# Side-chain changes in a nanobody against ribosomal protein bS16

The target was small ribosomal subunit protein bS16 from the Microgenomates group: MVKIRLSRIGAKNKISYRIVASETRSKLNGKNLAVLGFYDPKTKPETIKIERALLDAWCKKGAQLTPAVKKLITQNEKAS

The starting binder was a nanobody of 112 residues: EVQLVESGGGLVQAGGSLRLSCVASGITVSDNILAWYRQPPGNERDWVATIVNEYILYADSVKGRFTVSRDNAKNTLYLQMNSLEPEDTATYYCWDQNNLIWGQGTLVTVSS

Co-folded model of the target and the binder:
């Protein structure tokens, strides 16, 4: 199963996120299937960058959005 | 050192075809997460296609017209572009997500 989820990056106190496609039970070998975007909650306003065409293509393949990613998509659509 | 070198771009009339090549060194094309992107003149870079493991994904604007493939013997990623339209005019880039490396790009111009 492929999920679209946030992947934490950065050091303590400076955390940001990649938005990634990953398989839950596949051997990732330390790798995601795709990086779909970036989320930095530390900026004003928050930075949300999403490669929407790529995200949509993964969803058409059956990828499921985590609740956190669903919220970011909604926020990004309102801000755009 | 990881390098990606695109080639095969050029001028083609609408309805025509081109095959782009991305020759890789320092990686194995079957092991990495690879993609094609394009940047139309004066616009942002747009995702075209991704190949990873058994998954091959296409942007809606190119689905059915473009095909990604790999040649492991030549360590090369291909983009076969058919039924080209003027809107396909762009610099096409090969992207290796594992190493965060772009190729230099190859220009495709589609005339009406």
């Amino acid at each position: 199963m492929v999920k679209i989820r946030l992947s934490r990056i950065g050091a303590k106190n400076k955390i940001s996120y990649r938005i990634v496609a990953s398989e839950t039970r596949s051997k990732l070998n330390g790798k995601n299937l795709a990086v779909l975007g970036f989320y930095d909650p530390k900026t004003k306003p928050e930075t949300i960058k999403i490669e929407r065409a790529l995200l949509d293509a993964w969803c058409k393949k059956g990828a499921q959005l985590t609740p956190a990613v669903k919220k970011l998509i909604t926020q990004n659509e309102k801000a755009s | 050192e990881v390098q990606l070198v695109e080639s095969g771009g050029g001028l083609v009339q609408a309805g025509g075809s081109l095959r782009l090549s991305c020759v890789a060194s320092g990686i194995t094309v079957s092991d990495n997460i690879l993609a094609w992107y394009r940047q139309p003149p004066g616009n942002e870079r747009d995702w075209v296609a991704t190949i990873v493991n058994e998954y091959i994904l296409y942007a809606d604007s190119v689905k059915g017209r473009f095909t990604v493939s790999r040649d492991n013997a030549k360590n090369t990623l291909y983009l076969q572009m058919n039924s080209l339209e003027p809107e396909d005019t762009a610099t096409y880039y090969c992207w290796d997500q594992n190493n965060l490396i772009w190729g230099q790009g190859t220009l495709v111009t589609v005339s009406s």

Residues are numbered sequentially along each chain, without an antibody numbering scheme. All structures and binding effects described here were computed, and none was measured.

The site on the target combined strand residues (Val2, Glu23, Leu33, Ala34, Val35), helical residues (Ala53, Leu54, Ala57, Trp58, Lys60, Lys61) and Glu51 in a loop. The nanobody's CDR2 lay against Leu33, Trp58 and their neighbours, while CDR1 and CDR3 met the stretch from Leu33 to Val35. Its framework reached Glu51 and the helical residues. Each candidate made one change to the running best and was compared with it.

## Thr50Met

Predicted affinity increased with Thr50Met in CDR2. Threonine had only grazed the target's Leu54, whereas methionine packed against Ala34, Leu54 and Trp58. The longer, flexible, nonpolar side chain probably filled hydrophobic space that threonine could not reach. This candidate became the running best.

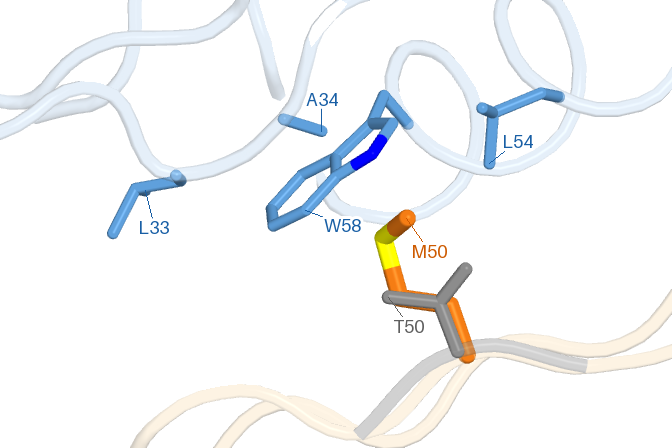
Thr50Met, with the old side chain in gray, the new one in orange and the target's Leu33, Ala34, Leu54 and Trp58 in blue. Only one of the repeated predictions is pictured each time, with dashes for its possible hydrogen bonds; some don't hold up in repeat predictions, and the text doesn't count them.

## Val52Met

Val52Met, also in CDR2, was predicted to be strongly deleterious. Valine had rested on the target's Leu33 and Trp58, but the methionine variant could not be placed reliably on the target. One inference is that valine already filled the available room. Val52 was retained.

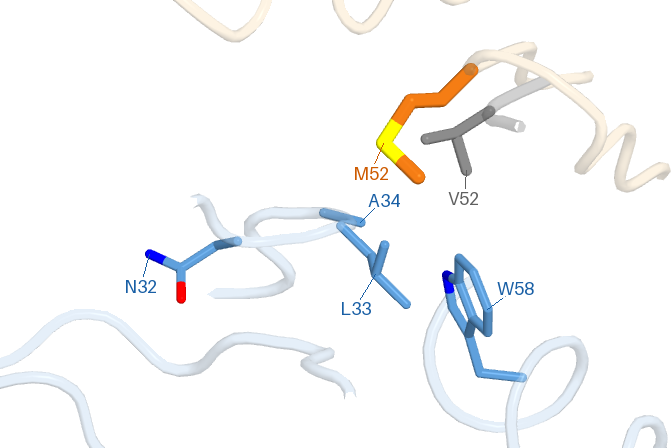
Val52Met beside the target's Asn32, Leu33, Ala34 and Trp58.

## Leu57His

With Leu57His in CDR2, predicted affinity decreased sharply. Leucine had lain against the target's Ala57, Trp58 and Lys61, and histidine left the binding arrangement uncertain. A polar ring may be a poor match for this surface, since even lysine offers a nonpolar stem for packing. The change was dropped.

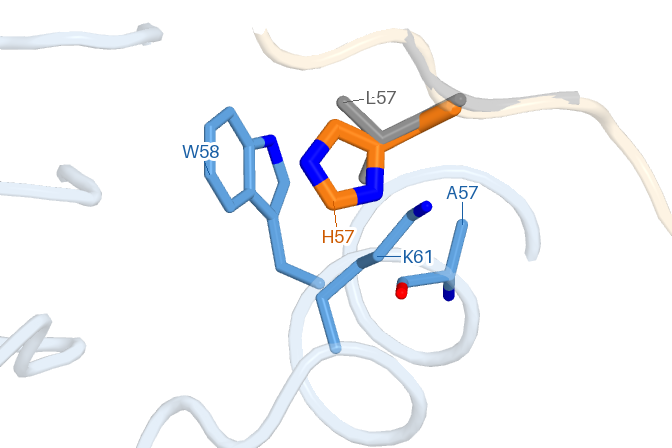
Leu57His laid onto the earlier design's pose, with the target's Ala57, Trp58 and Lys61.

## Ile56Leu

The CDR2 change Ile56Leu was predicted to be neutral. Both residues formed a hydrogen bond to the target's Lys61 through their backbone. A main-chain contact can survive an exchange of similar side chains, which would explain the result. The running best kept Ile56.

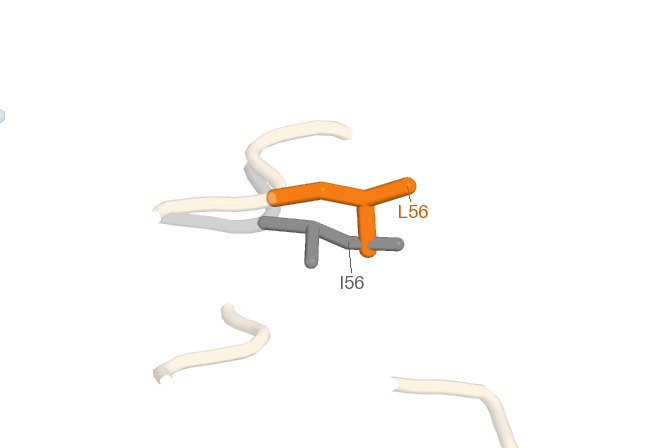
Ile56Leu, with no target residue close enough to be drawn.

## Tyr55Ile

Tyr55Ile in CDR2 decreased predicted affinity. Tyrosine had packed against the target's Val2, Leu33 and Trp58 and formed a hydrogen bond to Glu23. Isoleucine, which lacks both ring and hydroxyl, kept only the contact with Trp58. The binder's Glu54 no longer sat near the like-charged Glu23, but any relief from repulsion was apparently outweighed. Tyr55 stayed.

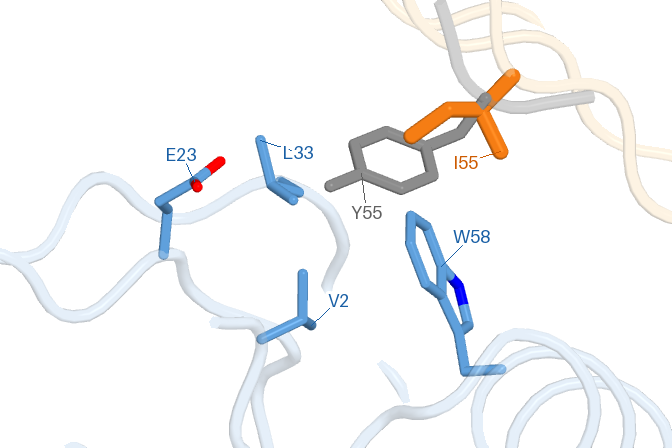
Tyr55Ile among the target's Val2, Glu23, Leu33 and Trp58.

## Gln97Thr

In CDR3, Gln97Thr was predicted to be deleterious. Glutamine had lain along the target's Ala34 and Val35, with a hydrogen bond to the Val35 backbone. Threonine made no lasting contact with the target, probably because its polar group could not reach as far. The change was not kept.

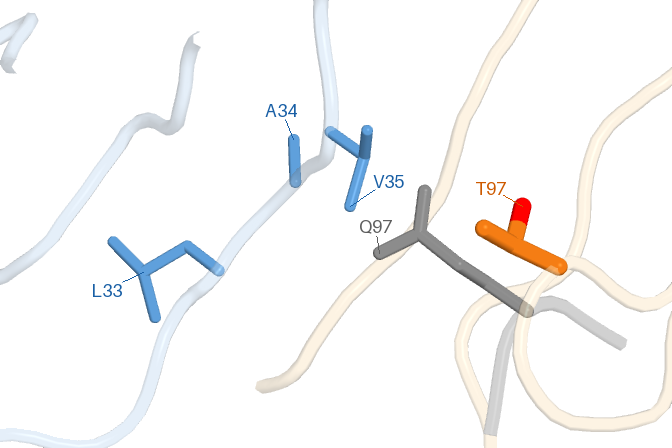
Gln97Thr near the target's Leu33, Ala34 and Val35.

## Val52Trp

A large decrease in predicted affinity followed Val52Trp. Valine's packing on the target's Leu33 and Trp58 gave way to a complex that could not be modelled with confidence. Methionine and tryptophan differ in shape but are both larger than valine, so crowding is a plausible common cause. Val52 remained.

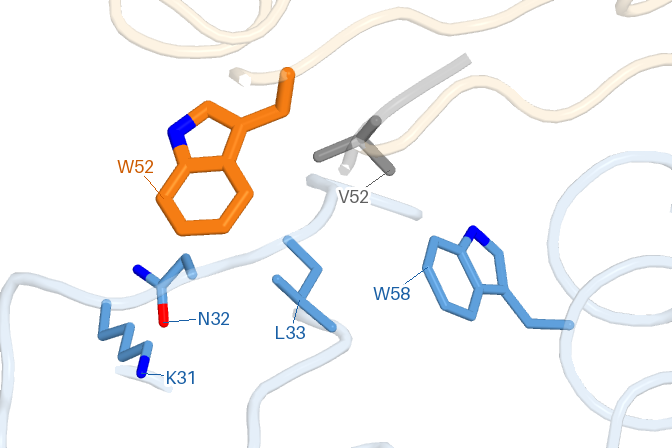
Val52Trp with the target's Lys31, Asn32, Leu33 and Trp58.

## Gln97Asn

Gln97Asn was predicted to be highly deleterious, and no dependable binding arrangement emerged. Asparagine carries the same amide as glutamine on a chain one methylene shorter. That may have put the target's Val35 backbone out of reach, although the contacts do not explain why the penalty exceeded threonine's. The running best was unchanged.

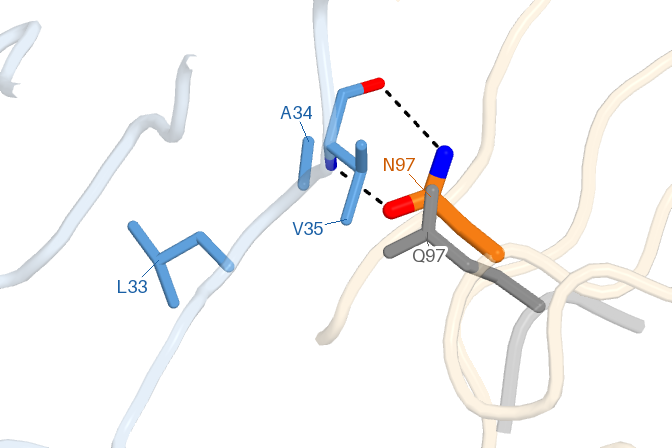
Gln97Asn alongside the target's Leu33, Ala34 and Val35.

## Asn53Arg

The CDR2 change Asn53Arg was predicted to be beneficial. Asparagine had made only glancing contact with the target's Leu33. Arginine packed against that leucine and formed a salt bridge with the target's Glu23, a pairing that suits its long stem and charged tip. Its positive charge may also have offset the repulsion between Glu23 and the binder's Glu54. Arg53 joined Met50 in the running best.

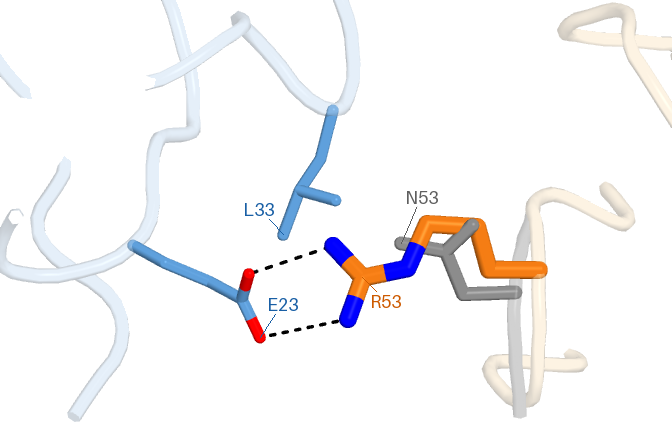
Asn53Arg with the target's Glu23 and Leu33.

## Ile33Thr

Ile33Thr in CDR1 increased predicted affinity. The binder's isoleucine had packed on the target's Leu33. Threonine instead formed a hydrogen bond to that residue's backbone and packed against Ala34. It keeps isoleucine's branched shape but adds a hydroxyl, which probably satisfied an exposed main-chain group on the target's strand. Thr33 was carried forward with Met50 and Arg53.

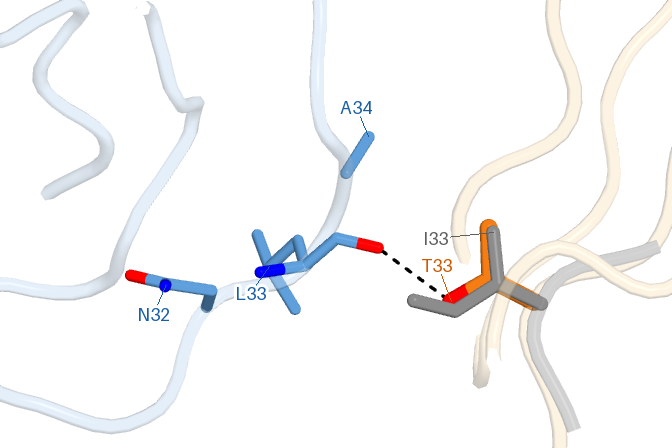
Ile33Thr next to the target's Asn32, Leu33 and Ala34.

## Tyr55Leu

Predicted affinity decreased steeply with Tyr55Leu. Leucine touched the target's Trp58 and Lys61, giving up tyrosine's packing on Val2 and Leu33 and its hydrogen bond to Glu23. Elsewhere, the binder's Thr33 lost contact with Ala34, Ile56 lost its backbone bond to Lys61, and Glu54 was no longer close to Glu23. As with isoleucine, an aliphatic group seemed unable to replace the ring and hydroxyl, so tyrosine was kept.

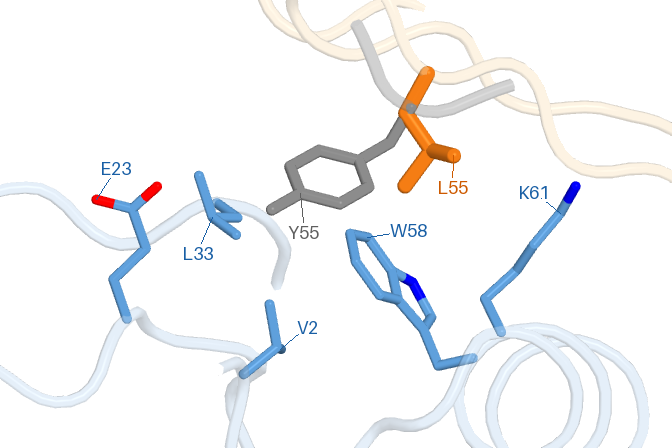
Tyr55Leu amid the target's Val2, Glu23, Leu33, Trp58 and Lys61.

## Leu57Pro

Leu57Pro was predicted to be severely deleterious. Where leucine had covered the target's Ala57, Trp58 and Lys61, proline yielded no trustworthy model of the complex. Proline is nonpolar, but it has little reach and restricts the backbone, and either feature could have disturbed CDR2. The candidate was set aside.

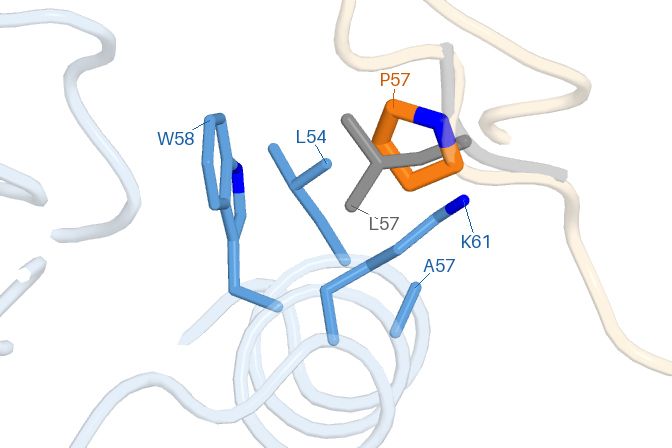
Leu57Pro superimposed on the earlier design's pose, with the target's Leu54, Ala57, Trp58 and Lys61.

## Gln97Ile

Gln97Ile greatly decreased predicted affinity. Isoleucine still packed on the target's Ala34 and Val35, but the hydrogen bond to the Val35 backbone was gone. The binder's Thr33 also lost its packing on Ala34, and Arg53 its packing on Leu33. Taken with threonine and asparagine, this suggests that the position needed both length and a polar tip. Gln97 was retained.

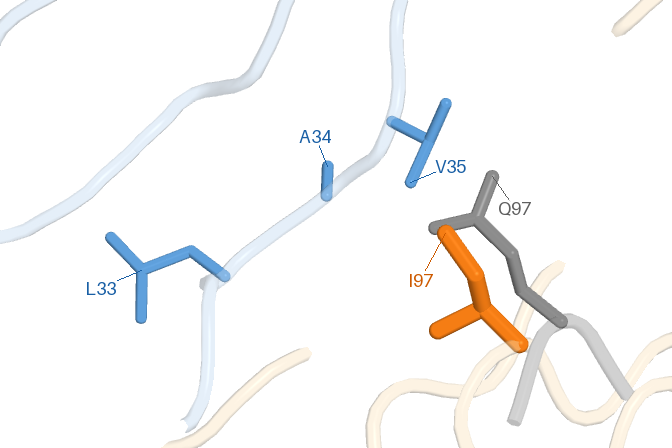
Gln97Ile against the target's Leu33, Ala34 and Val35.

## Leu57Gln

Leu57Gln was predicted to be markedly deleterious, leaving the nanobody's placement in doubt. Glutamine is close to leucine in size, so its polarity is the likelier cause. As with histidine, a polar group probably could not replace leucine's packing on the target's Ala57, Trp58 and Lys61. Leu57 stayed.

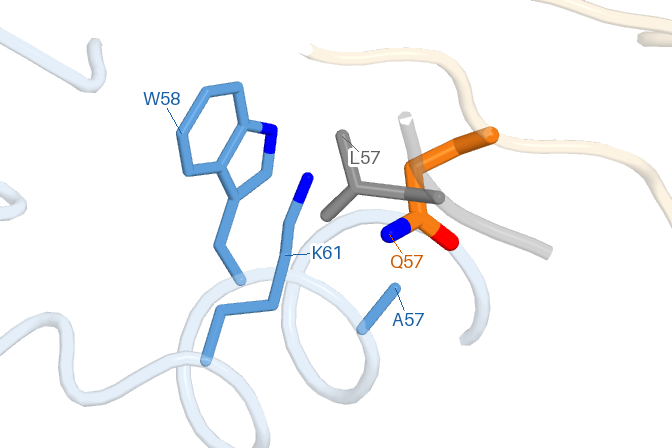
Leu57Gln near the target's Ala57, Trp58 and Lys61.

## Met50Thr

The reversion Met50Thr decreased predicted affinity. Methionine's packing on the target's Ala34, Leu54 and Trp58 shrank to a faint touch on Leu54. The binder's Arg53 gained contact with the target's Leu28, but Thr33 lost its packing on Ala34 and Ile56 its backbone bond to Lys61. Methionine thus still appeared to matter with Arg53 and Thr33 present, and it was kept.

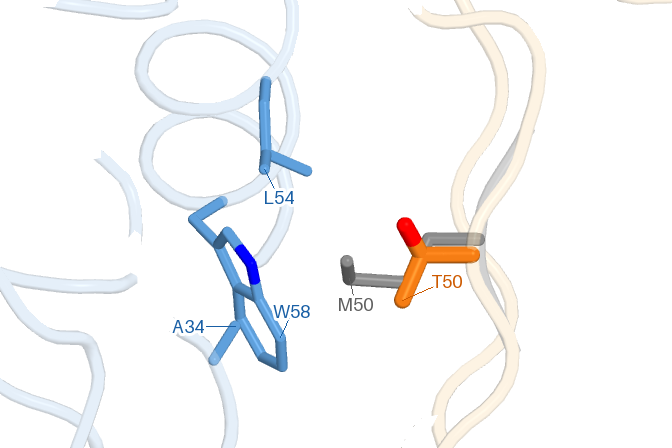
Met50Thr with the target's Ala34, Leu54 and Trp58.

## Leu57Phe

Leu57Phe was predicted to be deleterious. Phenylalanine touched the same target residues as leucine, namely Ala57, Trp58 and Lys61, but the binder's Tyr55 lost its packing on Val2. The bulkier ring may have preserved nonpolar contact at the cost of shifting a neighbour. The change was not adopted.

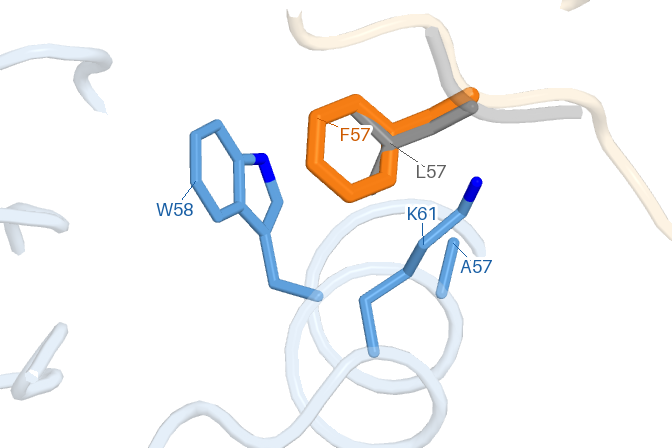
Leu57Phe beside the target's Ala57, Trp58 and Lys61.

## Leu57Ile

Predicted affinity was essentially unchanged by Leu57Ile. Isoleucine maintained the packing on the target's Ala57, Trp58 and Lys61 and also reached Leu54, while the binder's Ile56 lost its backbone bond to Lys61. Gain and loss may have cancelled. Of the replacements tried here, only this aliphatic isomer matched leucine, and the running best kept Leu57.

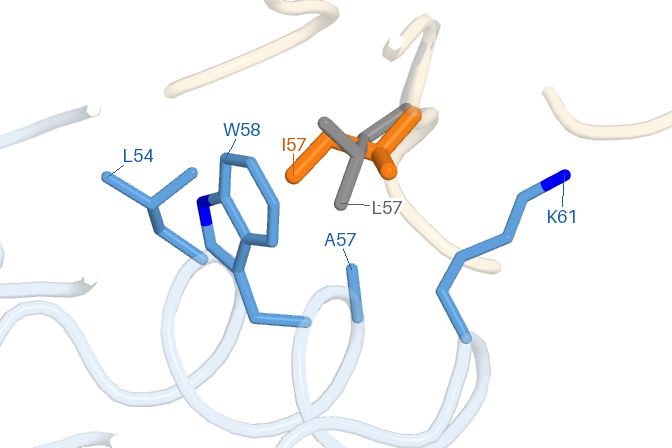
Leu57Ile among the target's Leu54, Ala57, Trp58 and Lys61.

## The final design

The best design overall carried Ile33Thr, Thr50Met and Asn53Arg. Its predicted affinity was far higher than that of the starting nanobody, and its interface was modelled with confidence.

Its sequence was: EVQLVESGGGLVQAGGSLRLSCVASGITVSDNTLAWYRQPPGNERDWVAMIVREYILYADSVKGRFTVSRDNAKNTLYLQMNSLEPEDTATYYCWDQNNLIWGQGTLVTVSS

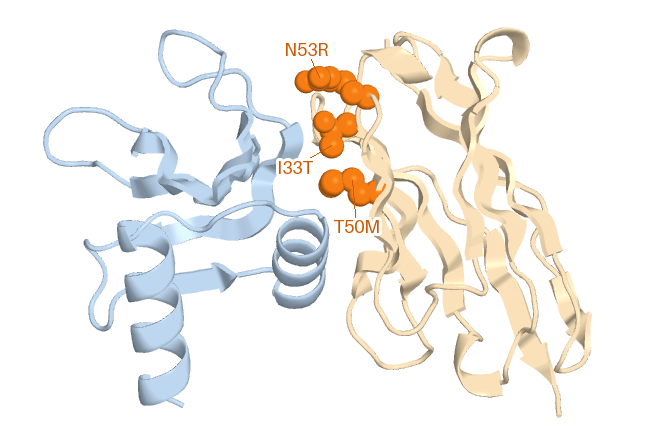
The whole final complex, with the target in pale blue, the binder in pale orange and the side chains that differ from the start as orange spheres.

## What this target wants from a binder

The predictions favored closely fitted nonpolar side chains from CDR2 over the target's Leu33, Ala34, Leu54, Ala57 and Trp58. On the binder, that meant long, flexible methionine at position 50, compact valine at 52, and leucine or isoleucine at 57. Tyrosine at 55 combined broad packing with a hydrogen bond to the target's Glu23.

Around this patch, they favored polar groups able to reach a specific target partner: Arg53 for Glu23, Thr33 for the Leu33 backbone and Gln97 for the Val35 backbone. Binder position 56 contributed through its main chain and accepted isoleucine or leucine. In the framework, Tyr37 bonded to the target's Glu51, Trp47 packed on Ala53, Leu54 and Ala57, and Asp60 paired with Lys60, although none of these was varied.

The predictions argued against larger residues at binder position 52, a return to threonine at 50, aliphatic replacements at 55, and polar residues, proline or phenylalanine at 57. At position 97, they disfavored both shortening the side chain and removing its polar tip.